# Designing a minibinder for a putative Se/S carrier protein

The target was the putative Se/S carrier protein-like domain-containing protein from Sporomusaceae.

Target sequence: MTAGVKSSGTEHYDWLISFASVHQAIKAEKILVQAGIKVTAMPTPREIDISCGQCLLIAAGDEAAAFKLFAAGQVRWAKLYRRTLAQGPGGPVKIYERVSENTQL

Starting binder sequence: GEVEIIRDKKKNELELILRDENGNPLKIVRLKLKRILSRRDLIEIVNEVLDEFAEKGERDPRDFFRELLRRIIERYERRNQ

A model of the two together, with the target as the first chain:
Amino acid sequence: MTAGVKSSGTEHYDWLISFASVHQAIKAEKILVQAGIKVTAMPTPREIDISCGQCLLIAAGDEAAAFKLFAAGQVRWAKLYRRTLAQGPGGPVKIYERVSENTQL
Amino acid sequence: GEVEIIRDKKKNELELILRDENGNPLKIVRLKLKRILSRRDLIEIVNEVLDEFAEKGERDPRDFFRELLRRIIERYERRNQ
């Protein structure tokens, strides 16, 4: 059994990006894959955004490149969350911090 | 059990969710605070409880969730004294 990561201010984290529609999430995923950016598609947690069933995860450090590509490709992203991960008793601990919201939709 | 915490400074909300092994919510607690805890304070509390549970060999996710919530409320009350 693996204990959680214990590092002050430097937990494991990635970025969760939500979209206005599944079509936009698919478009975004394609753009990122074509640019060589590792991306994981997953169901959107309902407590985060109930309007779209698919969100994307990208690694810490890829956000600047990803959003530059989204702007160039006119991708309609909705919200950006920082997701911090640790391992707790009986399962993961996930901390979501909403850091941005697209107001130009 | 998975634990999710959603922090939204603009809404002044902290939402905590305990899920079973199938992903179904067992407990949902939403705290609407006048001034929510900083991201740093929240992470410190989580790590403190994780460390204590690991040291004591405690594994019950319901006990973990309860202790986490207690410490969040305690830290909030201390900051408002």

All structures and binding effects described here were predicted by computer, and none was measured.

Design 1. The starting binder served as the first baseline. E2D shortened a glutamate on its first strand that lay against target P92 and K94, forming a salt bridge with the lysine. Predicted binding was essentially unchanged, and the mutation was not kept. Aspartate still touched P92 and paired with K94, so the shorter acid apparently sufficed.

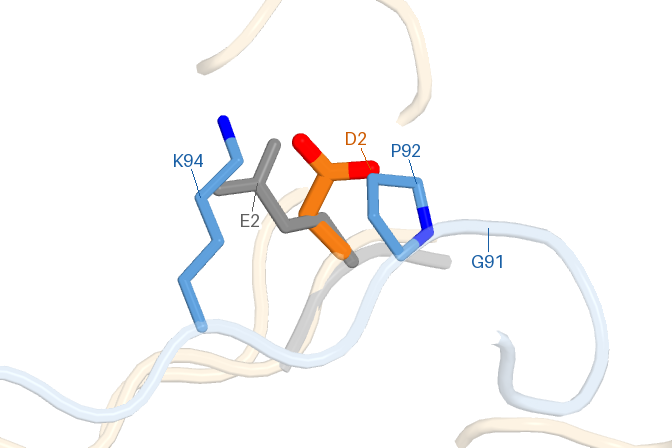
E2D beside target G91, P92 and K94, with the old side chain in gray, the new one in orange and target residues in blue. The close-ups each come from a single predicted structure, whose polar contacts are dashed; a bond that most other predictions lack is treated as absent in the text.

Design 2. R39W and N47I changed the binder's first helix. R39 had hydrogen-bonded to target T84 and touched E97, close to the like-charged R82, while N47 only grazed target S7. The design scored far below the baseline, with no reliable bound structure. A bulky ring may suit arginine's polar surroundings poorly, but neither mutation was tested alone.

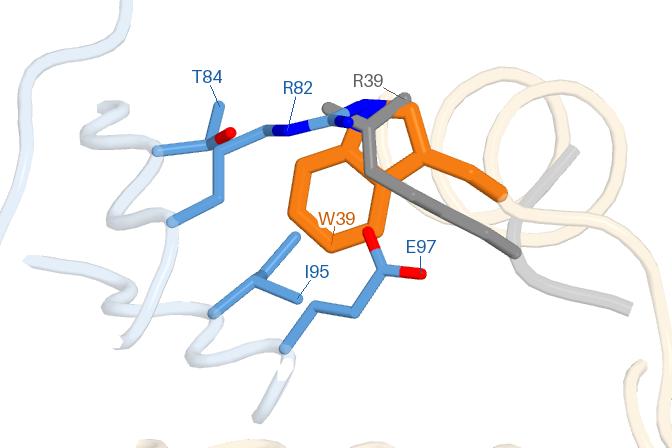
R39W among target R82, T84, I95 and E97.

Design 3. I5M and I6L replaced neighbors on the first strand. I5 had touched target I95 and made backbone hydrogen bonds to K94 and Y96; I6 rested on target E47, I48 and Y96. Predicted binding was sharply reduced, and the binder could not be placed with confidence. Both replacements are hydrophobic, but lack isoleucine's strand-favoring beta branch, which may have mattered.

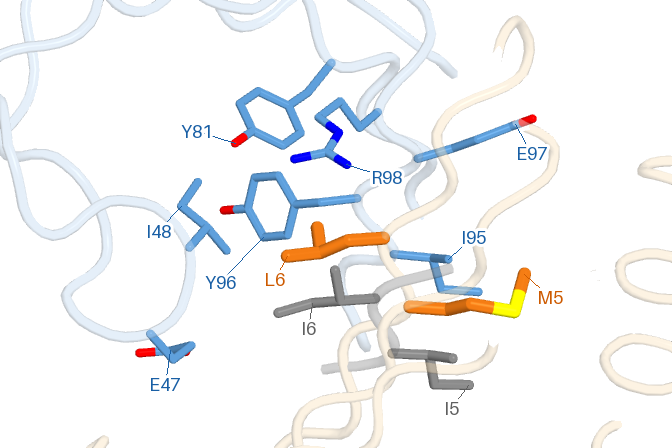
I5M and I6L with target residues including E47, I48, I95 and Y96.

Design 4. R7M removed a binder arginine that formed a salt bridge with target E97 and backbone hydrogen bonds with Y96 and R98. It scored about level with the baseline. Methionine kept the backbone bonds and still touched E97, while binder K9 took over the salt bridge, perhaps compensating.

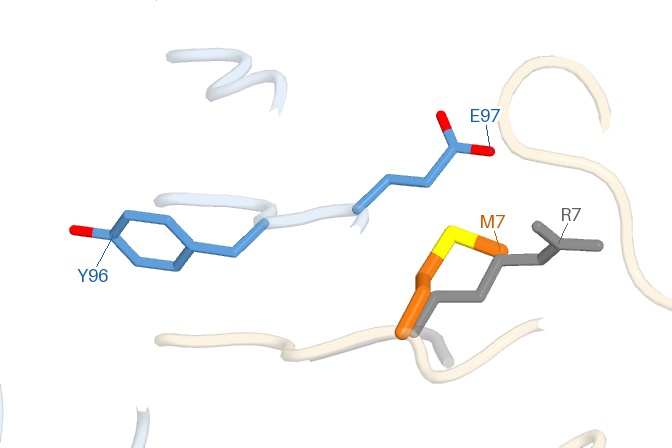
R7M next to target Y96 and E97.

Design 5. I5F put an aromatic ring where the binder's isoleucine met target I95. The mutation was predicted to destabilize the complex. Phenylalanine preserved the backbone bonds and reached target V93 as well as I95, but binder V46 lost touch with I95. The ring may have crowded the neighboring helix.

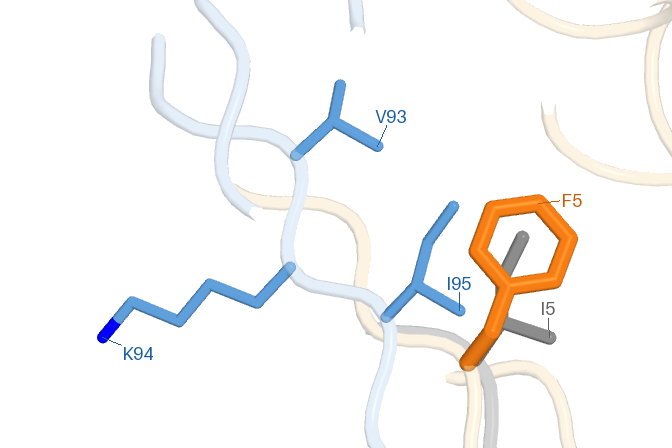
I5F with target V93, K94 and I95.

Design 6. V46M lengthened a side chain on the first helix that leaned on target I95. Predicted binding stayed about the same. Methionine also reached target A86 and V93, and binder L42 and I43 settled against target I95 and T84, respectively. There seemed to be room for a larger hydrophobic residue, though the added contacts brought no clear benefit.

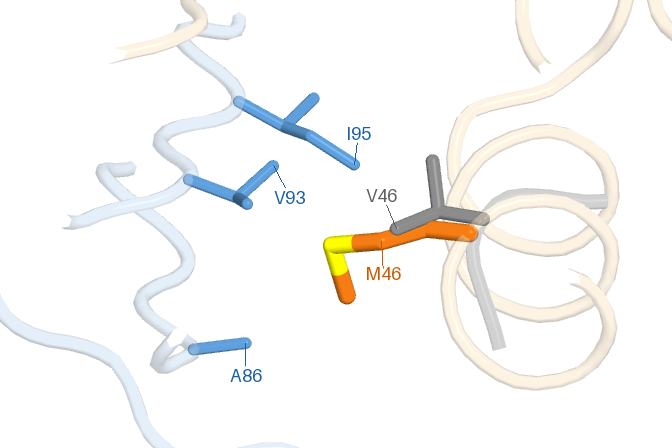
V46M with target A86, V93 and I95.

Design 7. E2D was combined with I5W, changing the binder's contacts with target P92 and K94 and with I95, respectively. The pair scored far below the baseline and gave no dependable binding arrangement. Because E2D alone had been neutral, tryptophan was the likely cause, plausibly through its bulk.

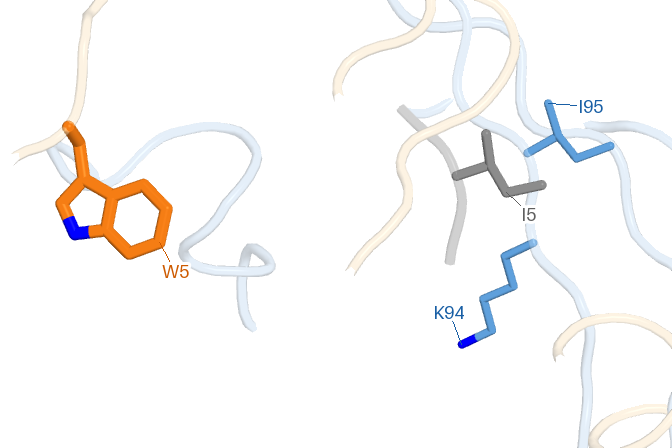
I5W laid onto the earlier design's pose, beside target K94 and I95.

Design 8. E4P and P61V altered the first strand and second helix. Binder E4 had touched target Y96 near the like-charged E47, and P61 just brushed target P89. Predicted binding was greatly reduced, leaving the binder's position uncertain. Proline lacks an amide hydrogen and tends to distort strands, making it a suspect, although P61V could have contributed.

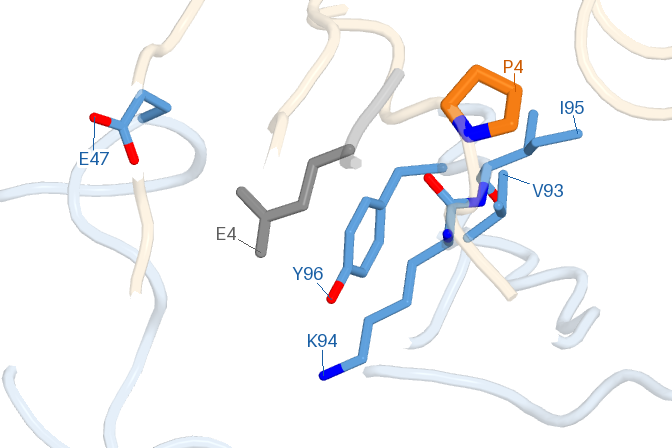
E4P laid onto the earlier design's pose, with target E47 and V93 through Y96.

Design 9. I5Q placed a polar amide at the binder's contact with target I95. This was predicted to destabilize the complex severely, and no trustworthy structure emerged. The site probably needs a nonpolar side chain, since burying an amide without hydrogen-bond partners is costly.

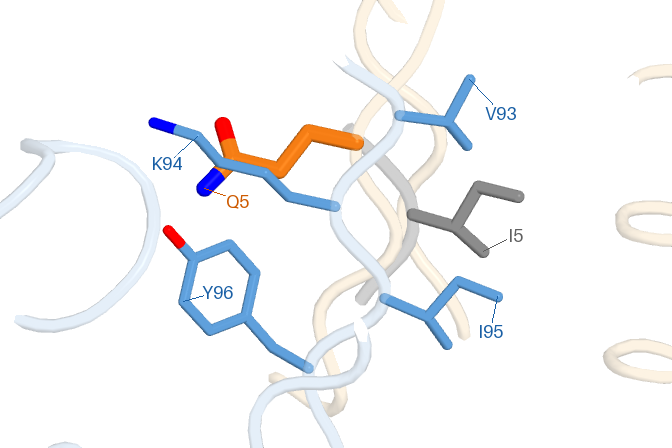
I5Q overlaid on the earlier design's pose, with target V93 through Y96.

Design 10. D51L and A54I made the end of the first helix more hydrophobic. D51 had formed a salt bridge with target K6, whereas A54 had no consistent partner. Predicted binding hardly moved. Neither new side chain engaged the target steadily, and contacts elsewhere were both gained and lost. The K6 salt bridge appeared dispensable.

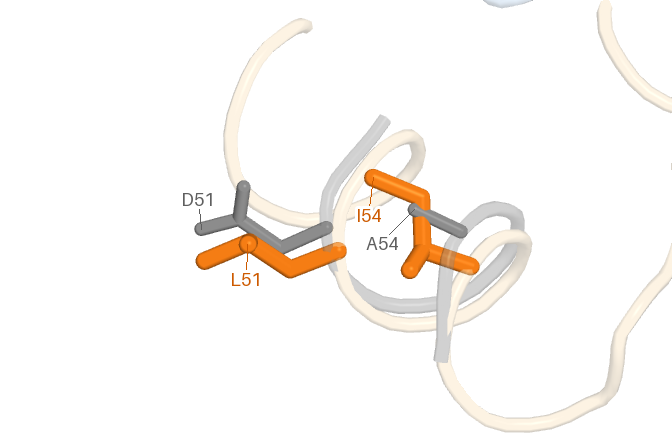
D51L and A54I with the old binder laid onto the new pose and no target residue near enough to draw.

Design 11. K9P changed a binder loop residue with no lasting target contact, while D51E lengthened the acid paired with target K6. The design scored alongside the baseline. P9 merely skimmed target E97 and R98, and E51 grazed target V5, again suggesting that the K6 pairing contributed little.

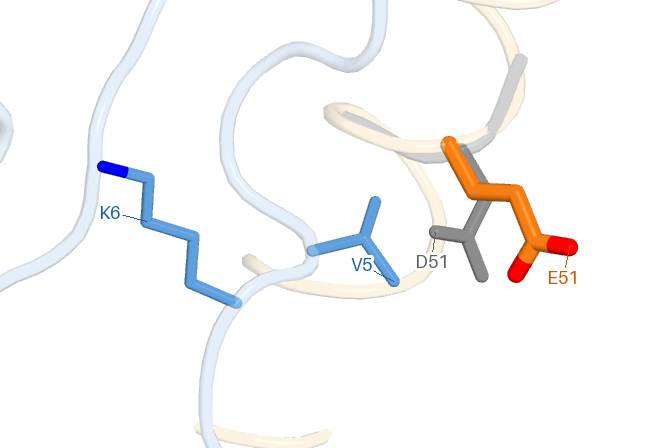
D51E near target V5 and K6.

Design 12. E2Q neutralized the binder's partner for target K94, and I5V trimmed the side chain resting on target I95. Predicted binding was effectively unchanged. Q2 lost the salt bridge but still touched target P92; binder V5 kept the I95 contact and backbone bonds. Valine probably fitted because, like isoleucine, it is compact, nonpolar and beta-branched.

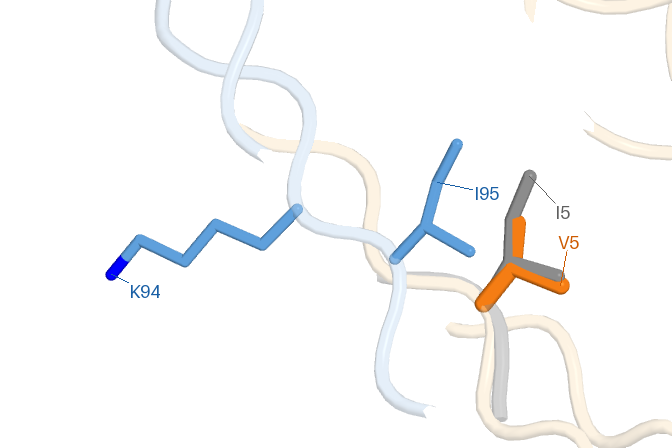
I5V beside target K94 and I95.

Design 13. K10E reversed the charge of a binder loop residue that brushed target R98, and R19N replaced a second-strand arginine paired with target E47. The result scored about even with the baseline, still the starting binder. E10 gained a salt bridge to R98 while N19 let go of E47, so the effects may have canceled.

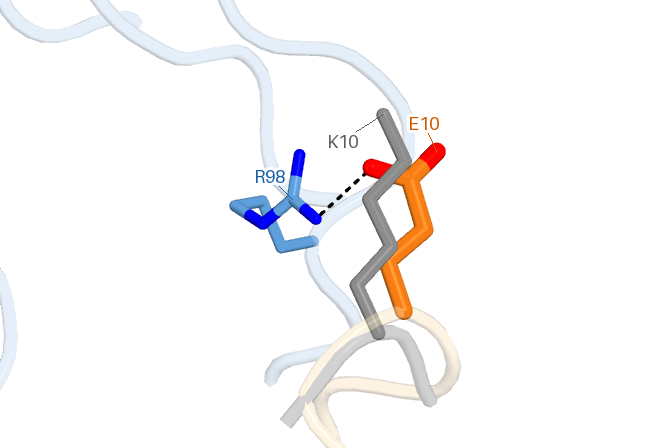
K10E with target R98.

Design 14. I43H replaced a residue on the first helix that made only glancing contact with target T84 and I95. Predicted binding improved, and this became the new baseline. Histidine nestled against target T10, T84 and I95 and hydrogen-bonded to T10 and E97. Its ring likely suited this partly polar patch by offering both packing and hydrogen bonds, which isoleucine's side chain cannot form.

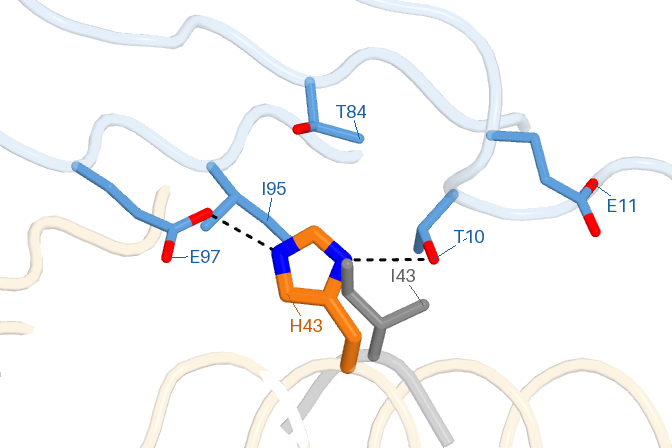
I43H among target T10, E11, T84, I95 and E97.

Design 15. With I43H carried forward, E2W swapped the binder glutamate at target P92 and K94 for tryptophan. Predicted binding showed no real change. The ring lay against target G91 and P92, and the salt bridge disappeared. Having accepted aspartate, glutamine and tryptophan, this position near the binder's terminus seemed undemanding.

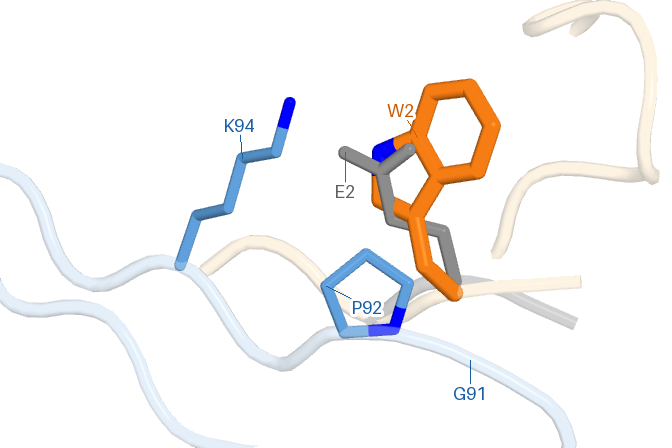
E2W beside target G91, P92 and K94.

Design 16. I5E introduced a negative charge where the binder touched target I95. It scored far below the baseline, without a credible bound structure. Target K94 was nearby, but adjacent side chains on a strand point opposite ways, so glutamate probably faced the hydrophobic surface instead.

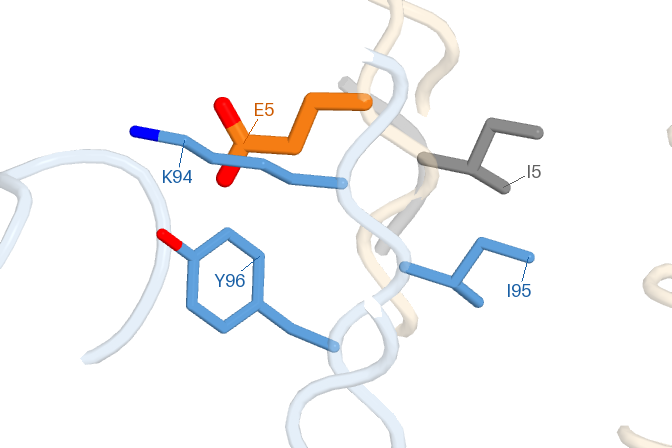
I5E laid onto the earlier design's pose, with target K94, I95 and Y96.

Design 17. I6Q and V46E made hydrophobic binder positions polar. I6 had contacted target E47, I48 and Y96, and V46 sat against target T10 and I95. Together they were predicted to destabilize the complex strongly, and new contacts could not be assigned reliably. Lost hydrophobic packing at either site, or both, could explain this.

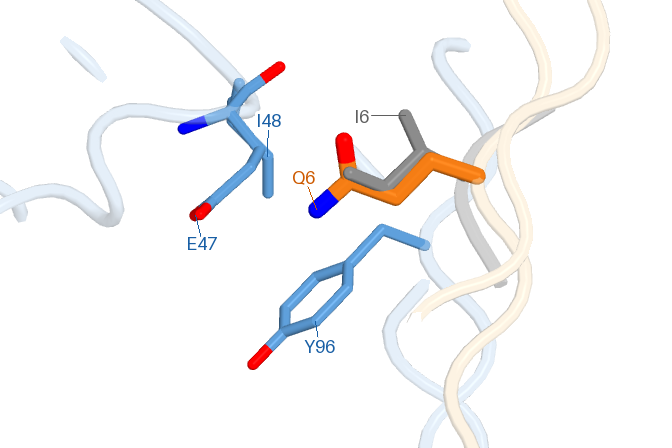
I6Q overlaid on the earlier design's pose, with target E47, I48 and Y96.

Design 18. I5K came with K10W. In the baseline, I5 faced target I95, while K10 touched target R98 and formed a salt bridge with E101. Predicted binding was drastically reduced, with no convincing placement of the binder. Lysine's charge probably clashed with the same hydrophobic surface as glutamate's, though K10W's share remained unknown.

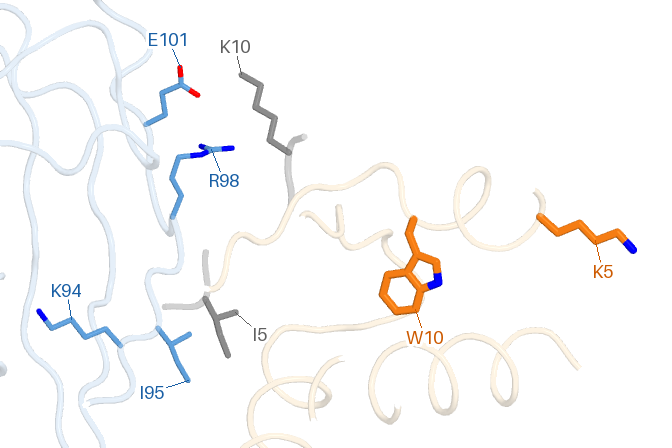
I5K and K10W laid onto the earlier design's pose, with target K94, I95, R98 and E101.

Design 19. E4D shortened the binder acid near target E47, and F64L removed a second-helix ring that rested on target P89 and V93. The design scored above the baseline, and both mutations were kept. D4 formed a salt bridge with target K94 and touched Y96. L64 only grazed target V93, but binder I5 and V46 now met that valine, and L50 reached target A86, while the binder's N-terminus lost some contacts. Trading repulsion for attraction may have helped, as may the repacking; neither mutation could be credited alone.

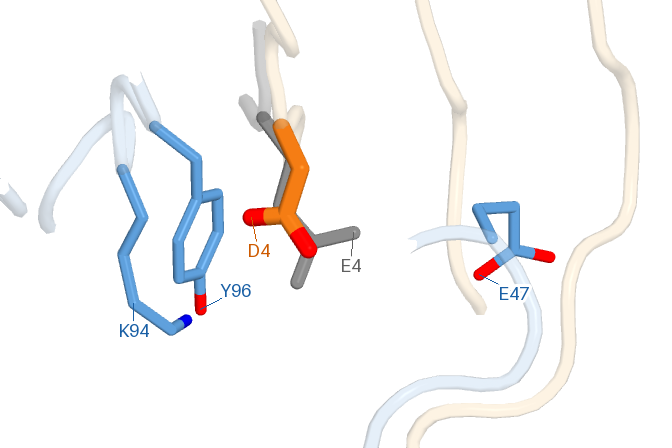
E4D with target E47, K94 and Y96.

Design 19 was the best overall. Carrying E4D, I43H and F64L, it scored far above the starting binder and had a confidently predicted interface.

Final binder sequence: GEVDIIRDKKKNELELILRDENGNPLKIVRLKLKRILSRRDLHEIVNEVLDEFAEKGERDPRDLFRELLRRIIERYERRNQ

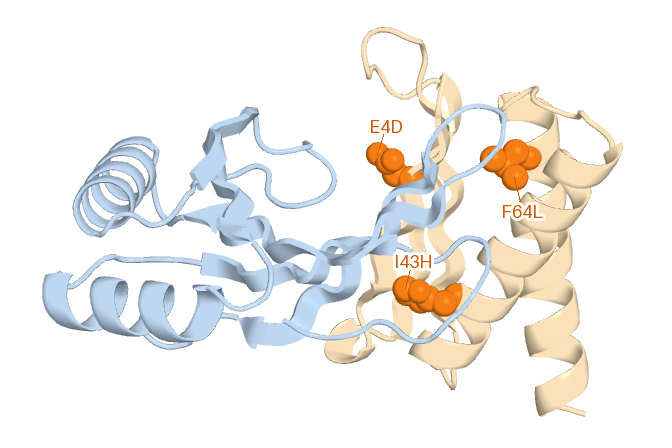
The whole final complex, with the target in pale blue, the binder in pale orange and side chains that differ from the start as orange spheres.

The predictions favored a binder whose first strand paired with the target's, through backbone hydrogen bonds from binder V3, I5 and R7 to target K94, Y96 and R98. Binder position 5 did best with a compact, beta-branched hydrophobic residue, isoleucine or valine. Isoleucine at position 6, against target E47, I48 and Y96, and valine or methionine at position 46, against target V93 and I95, also fitted, although the evidence against alternatives came from paired mutations.

Around that core, the predictions favored histidine at binder position 43, within hydrogen-bonding reach of target E97, and aspartate at 4, facing target K94, together with leucine at 64. Salt bridges from binder positions 2, 7, 19 and 51 looked negotiable, sometimes with another forming in their place. The clearest things to avoid were aromatic, polar or charged residues at position 5. Less certainly, the results also argued against proline in the pairing strand, polar residues at 6 and 46, and tryptophan in place of binder R39.